Refining a minibinder against the anti-sigma F factor antagonist

The target was the anti-sigma F factor antagonist of Bacillota, a protein that helps regulate sporulation. Its binding site was mostly helical, a patch of small and hydrophobic residues bordered by arginines. The binder had 66 residues and met this patch with two helices. All structures and changes in binding described here were computed, and none was measured.

The target sequence: MTPEIEVLDSTLVARLQGELDMKVTDSMRSALDQALDTSGAKHLLFDLRQVSFIDSSGLGVILGRYRRIVDKGGRLGFVNVEPPVRRVLELSGVLRISTEFQDEHQAVAELARGGLA

The starting binder: MTDREALRNILKHLFKEAIRDNSSPEEAKEDFRELVPKIARYTNTVSEEEVQELGDEVIEEWEKEQ

The predicted pose of the binder on its target:
Amino acid sequence: MTPEIEVLDSTLVARLQGELDMKVTDSMRSALDQALDTSGAKHLLFDLRQVSFIDSSGLGVILGRYRRIVDKGGRLGFVNVEPPVRRVLELSGVLRISTEFQDEHQAVAELARGGLA
Amino acid sequence: MTDREALRNILKHLFKEAIRDNSSPEEAKEDFRELVPKIARYTNTVSEEEVQELGDEVIEEWEKEQ
Repeated sequence: MTPEIEVLDSTLVARLQGELDMKVTDSMRSALDQALDTSGAKHLLFDLRQVSFIDSSGLGVILGRYRRIVDKGGRLGFVNVEPPVRRVLELSGVLRISTEFQDEHQAVAELARGGLA
Repeated sequence: MTDREALRNILKHLFKEAIRDNSSPEEAKEDFRELVPKIARYTNTVSEEEVQELGDEVIEEWEKEQ
């Protein structure tokens, strides 16, 4: 899997697809790191509309990338979280350290304003 | 799978990410230990004390494998 990545303002928008497990964690990590390194993005937004499954290894990559942005005051957001994936996110507590937005447009606009959530 | 077991697996992979992201295991442990309390604060099915214990167990398990 190669995530579709777009940087809008200071937010890195990563559109992930399929099953986020050990088969894809190396490629997912590399794509996210490269985009963060080159863009200097402050915030990280995951669009999970096309994600059908996530396990602890996939979540580890997401949390590891969150660790990279938190030092510079960055925030983590999600859009389009389906019920099976939501349960895994809930167990980790990640939904409490992040913000769920209605859609990508709202998320980018709100994150650009310094996280009015 | 229990909520505790699920959380332990998440912490295990988070620590592996910290190892990959840092130049030394000592730095990785510091990064991991800084994040664990944030996770512990926000979980609602496993106590903060138990999350801290899980974090320590994850580090210990990794060390035994080195």

Each mutant was built on the best binder so far, the working design, and compared with it. The first had glutamine in place of Asp31, which formed a salt bridge with target Arg67, and alanine in place of Lys38, which grazed target Val70 and Ile97. This second-helix pair was disfavored by the calculation and gave no reliable pose. Losing the charge pair may have contributed.

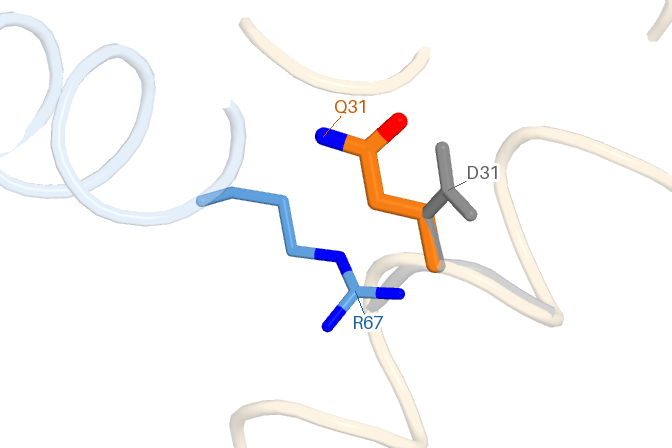
Glutamine (orange, new) in place of binder Asp31 (gray, old), with target Arg67 (blue). Only one of the repeated predictions is pictured each time, with dashes for its possible hydrogen bonds; the text follows the consensus of the predictions, so the two can differ.

On the first helix came tyrosine in place of Ile10, which lay against target Ser56, Leu59 and Ser92, and leucine in place of Asp21, which paired with target Arg65 near the like-charged Asp33. The mutant was a poorer predicted binder, with uncertain placement. The ring may have been too bulky, or the salt bridge missed.

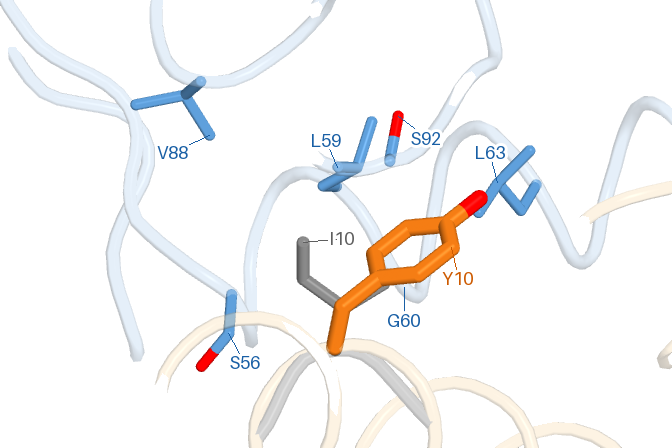
Tyrosine in place of binder Ile10, overlaid on the earlier pose, with target Ser56, Leu59 and Ser92.

Next came serine in place of Leu7, which brushed target Leu91 and Ser92, and proline in place of Glu17, which bridged target Arg29 and Arg65 while covering Gly60 and Val61. The result was inferior by the score and lacked a dependable pose. Proline probably disturbed the first helix besides removing a charge.

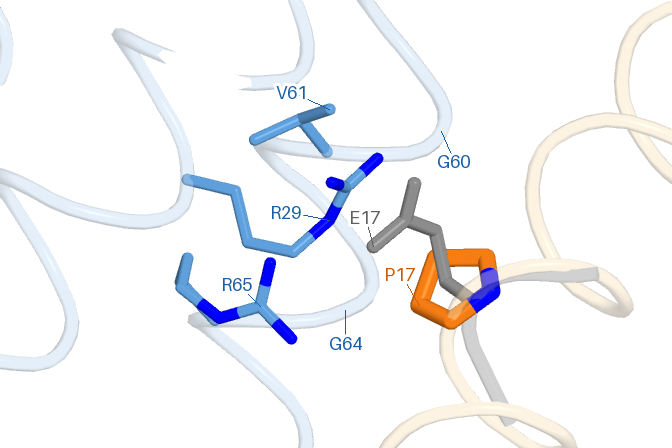
Proline in place of binder Glu17, overlaid on the earlier pose, with target Arg29, Gly60, Val61 and Arg65.

Tryptophan in place of Asn9, which skimmed target Ser56, was paired with leucine in place of Thr43, a loop residue just reaching target Leu91. The calculation disfavored them and left the pose unresolved. These peripheral positions may not suit large hydrophobic groups.

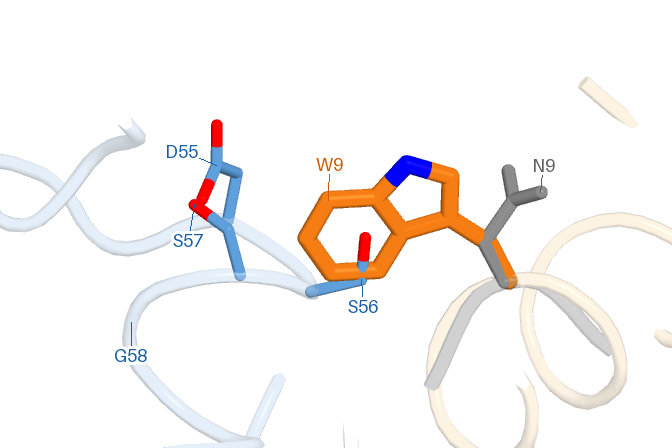
Tryptophan in place of binder Asn9, overlaid on the earlier pose, with target Asp55, Ser56 and Ser57.

Another mutant put serine in place of Asn9, beside target Ser56, and isoleucine in place of Glu17, the partner of target Arg29 and Arg65. It was about level by the score and was not kept. The binder sat differently, with Ser9 hydrogen-bonded to the backbone of target Ser92 and Ile17 against target Gly60 and Leu63. Those contacts perhaps offset the lost salt bridges.

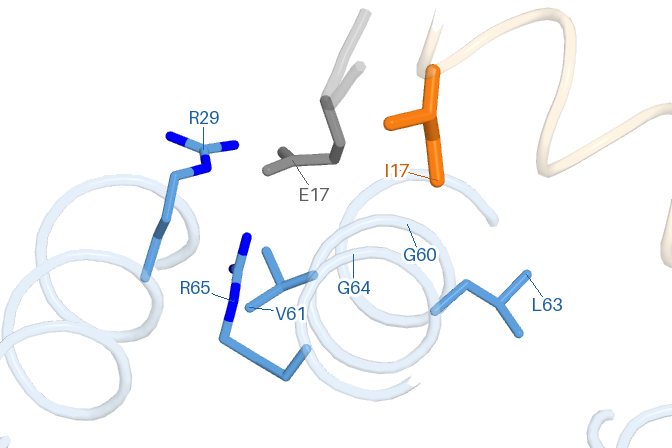
Isoleucine in place of binder Glu17, with target Arg29, Gly60, Leu63 and Arg65.

Then came aspartate in place of Asn9 and alanine in place of the loop residue Asn44, which lightly touched target Ser56 and Arg96 respectively. This was a better predicted binder and became the working design. Asp9 still only grazed Ser56, and Ala44 had no lasting contact, so the contacts did not explain the gain. Extra negative charge might suit an arginine-rich site.

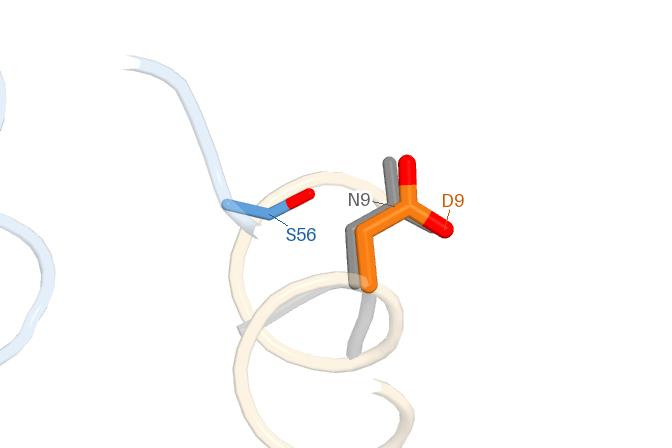
Aspartate in place of binder Asn9, with target Ser56.

Glutamine in place of Glu17, which bridged target Arg29 and Arg65, accompanied tryptophan in place of Leu35, which leaned on target Tyr66 from the second helix. The pair was strongly disfavored by the calculation, with no trustworthy pose. Glutamine cannot form salt bridges, and tryptophan may have crowded the interface.

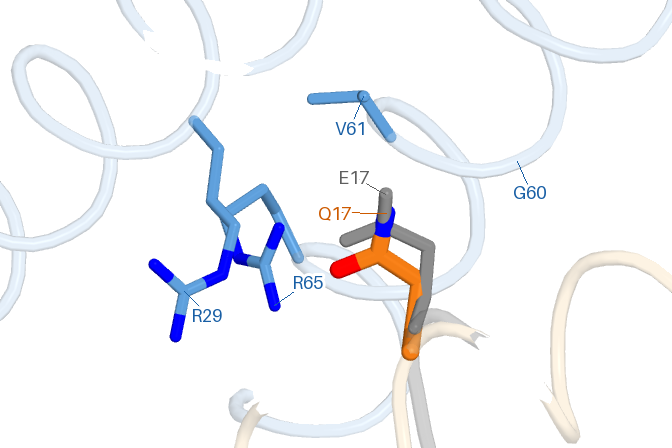
Glutamine in place of binder Glu17, with target Arg29, Gly60, Val61 and Arg65.

The first helix then received aspartate in place of His13, which rested on target Ser56 and Ser57, and tyrosine in place of Arg20, which lay against the like-charged target Arg29. The mutant proved inferior by the score and could not be placed reliably. Losing the histidine's packing may have outweighed any relief of repulsion.

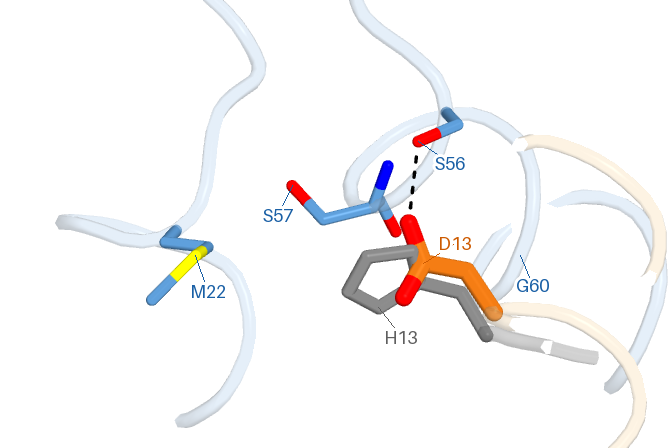
Aspartate in place of binder His13, with target Met22, Ser56 and Ser57.

Glycine in place of Asp3, which touched target Leu91, came with glutamine in place of Glu34, a salt-bridge partner of target Arg67. A poorer predicted binder resulted, its pose unsettled. Both mutations removed negative charge, a plausible cost here, and glycine may also have loosened the first helix.

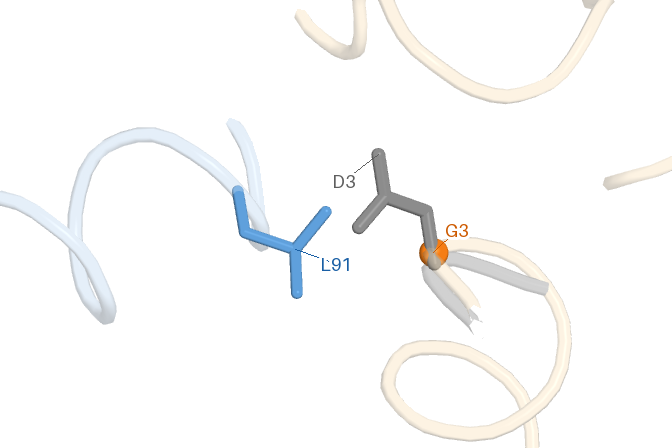
Glycine in place of binder Asp3, overlaid on the earlier pose, with target Leu91.

The next mutant had threonine in place of Asp9, which brushed target Ser56, and phenylalanine in place of Tyr42, which lay against target Arg96 and Ile97. It was disfavored by the calculation, and no clear pose emerged. Either the aspartate's charge or the tyrosine's hydroxyl could have mattered.

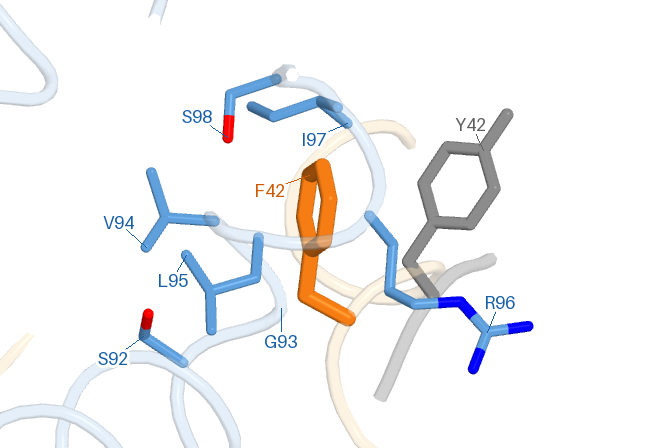
Phenylalanine in place of binder Tyr42, overlaid on the earlier pose, with target Ser92 through Ser98.

Leucine in place of Glu17 and glutamine in place of Glu34 followed, changing the partner of target Arg29 and Arg65 and a partner of target Arg67. This mutant was far inferior by the score, without a credible pose. Stripping salt bridges from both helices at once was the likely cause.

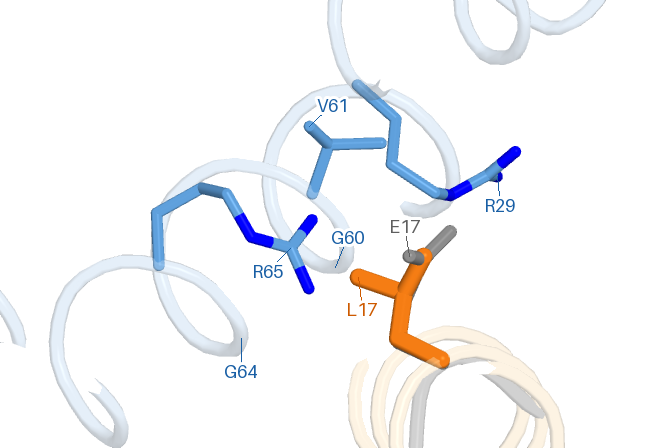
Leucine in place of binder Glu17, overlaid on the earlier pose, with target Arg29, Val61 and Arg65.

The second helix next took methionine in place of Leu35, which rested on target Tyr66, and isoleucine in place of Lys38, which skimmed target Tyr66, Val70 and Ile97. The calculation strongly favored this mutant, and it became the working design. Met35 reached target Arg67 as well as Tyr66, Ile38 settled against target Ile97, and binder Thr43 gained a hydrogen bond to the backbone of target Leu91. Flexible methionine and branched isoleucine probably fitted this largely hydrophobic surface more closely, though neither was tested alone.

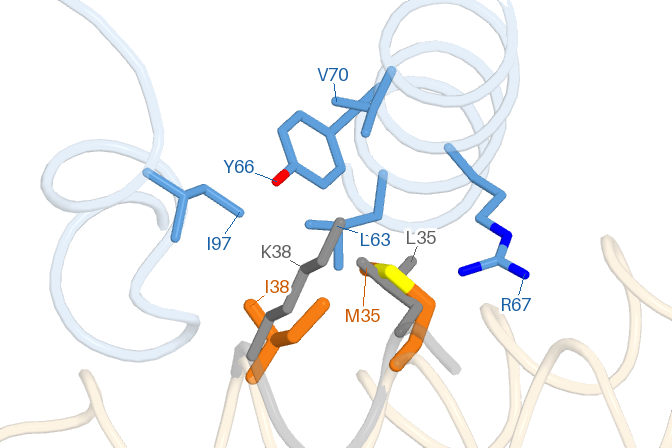
Methionine in place of binder Leu35 and isoleucine in place of Lys38, with target Leu63, Tyr66, Arg67, Val70 and Ile97.

Valine in place of Leu14, which contacted target Leu63, was combined with glutamate in place of Asp31, which paired with target Arg67. Predicted binding was essentially unchanged, and the working design stayed. Val14 still met Leu63, now joined by binder Met35, while Glu31 touched Arg67 without a salt bridge. The added packing may have balanced that loss.

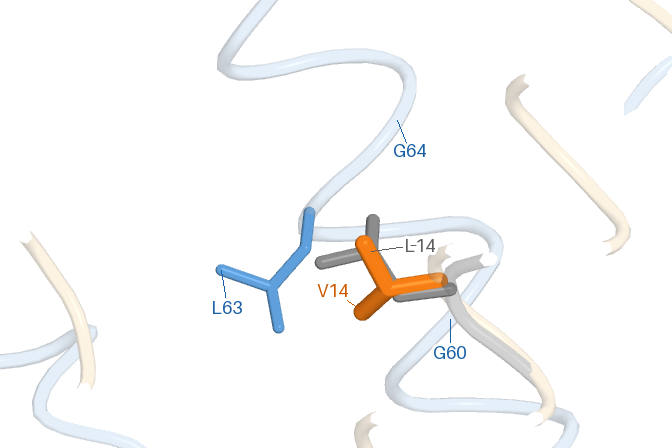
Valine in place of binder Leu14, with target Gly60, Leu63 and Gly64.

Then came alanine in place of Pro37, which had no stable target contact, and asparagine in place of Thr43, which hydrogen-bonded to the backbone of target Leu91. The mutant was superior by the score and was carried forward. Asn43 only brushed target Glu90 through Gly93 and Arg96. Binder Met35 gained target Leu63, while binder Ile10 lost target Ser92. These contacts offered no clear explanation, but removing proline may have steadied the second helix.

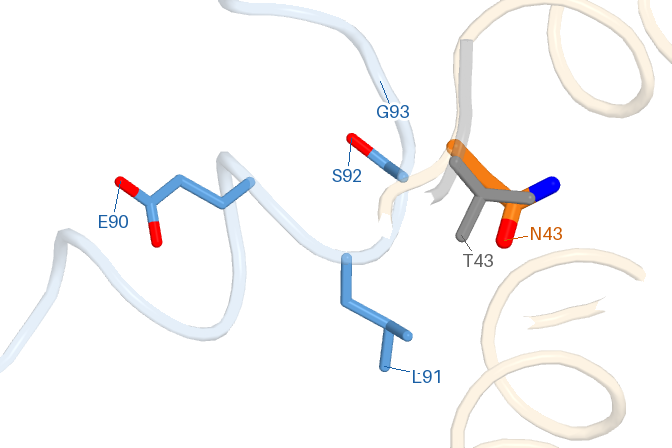
Asparagine in place of binder Thr43, with target Glu90, Leu91, Ser92 and Gly93.

Glycine in place of Ala28, which made no persistent target contact, accompanied glutamate in place of Asp31, which bridged to target Arg67 near Asp71. This was a poorer predicted binder. Gly28 stayed out of contact, and Glu31 again met Arg67 without the bridge. Since glutamate had been tolerated in another pairing, glycine may have contributed by weakening the second helix.

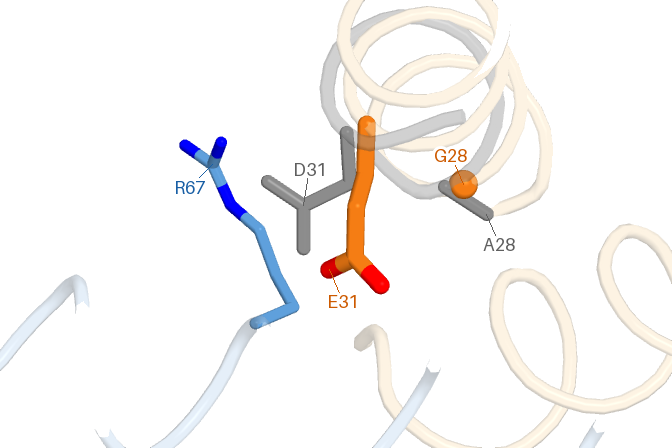
Glutamate in place of binder Asp31 and glycine in place of Ala28, with target Arg67.

Tyrosine in place of Arg20, the neighbor of target Arg29, was also tried with glutamate in place of Asp31, the partner of target Arg67. The combination was heavily disfavored by the calculation. Tyr20 lay against Arg29, and Glu31 touched Arg67 without bridging. Binder Ile10 regained target Ser92, while binder His13 and Asn43 hydrogen-bonded to target Ser56 and the Leu91 backbone respectively. The contacts did not account for so large a drop, although both mutants carrying Tyr20 lost ground.

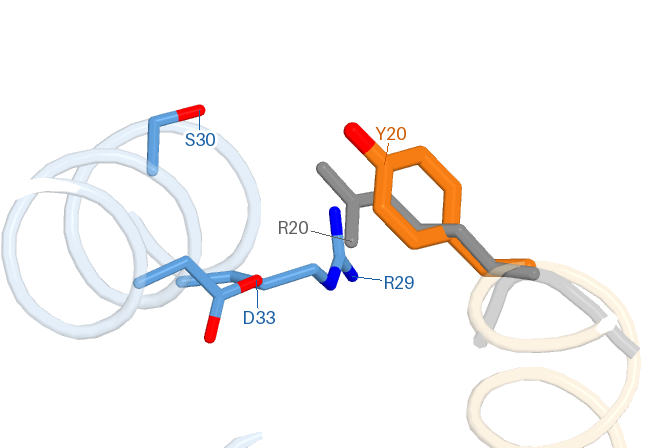
Tyrosine in place of binder Arg20, with target Arg29, Ser30 and Asp33.

The best design overall therefore carried Asp9, Met35, Ala37, Ile38, Asn43 and Ala44. It was a far better predicted binder than the start, with a confidently modelled interface.

Its sequence: MTDREALRDILKHLFKEAIRDNSSPEEAKEDFREMVAIIARYNATVSEEEVQELGDEVIEEWEKEQ

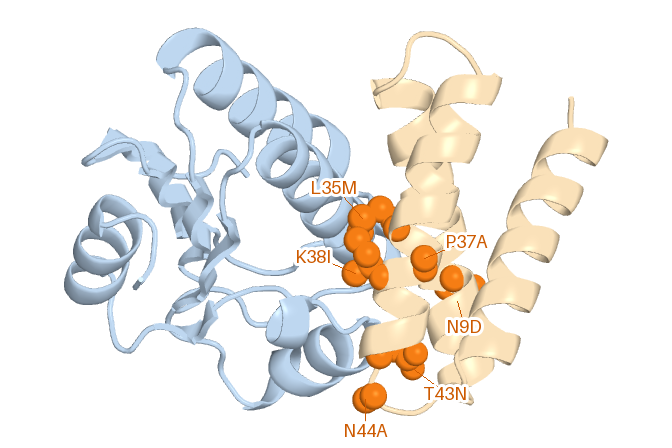
The final complex, with the target pale blue, the binder pale orange and side chains changed from the start as orange spheres.

For this target, the predictions favored a hydrophobic center flanked by acids. On the binder's first helix, aliphatic side chains at 10 and 14 covered target Leu59, Leu91 and Leu63, and His13 met target Met22, Ser56 and Ser57. On the second, flexible Met35 spanned target Leu63, Tyr66 and Arg67, while branched Ile38 and aromatic Tyr42 covered target Ile97. Around them, binder Asp3 paired with target Arg87, Glu17 with Arg29 and Arg65, Asp21 with Arg65, and Asp31 and Glu34 with Arg67.

Because mutations came in pairs, the warnings remain inferences. The predictions generally went against removing those acids, although one mutant lacking Glu17 held level in a different pose. They also went against introducing proline or glycine into the helices, and against large aromatic side chains at binder positions 9, 10, 20 and 35.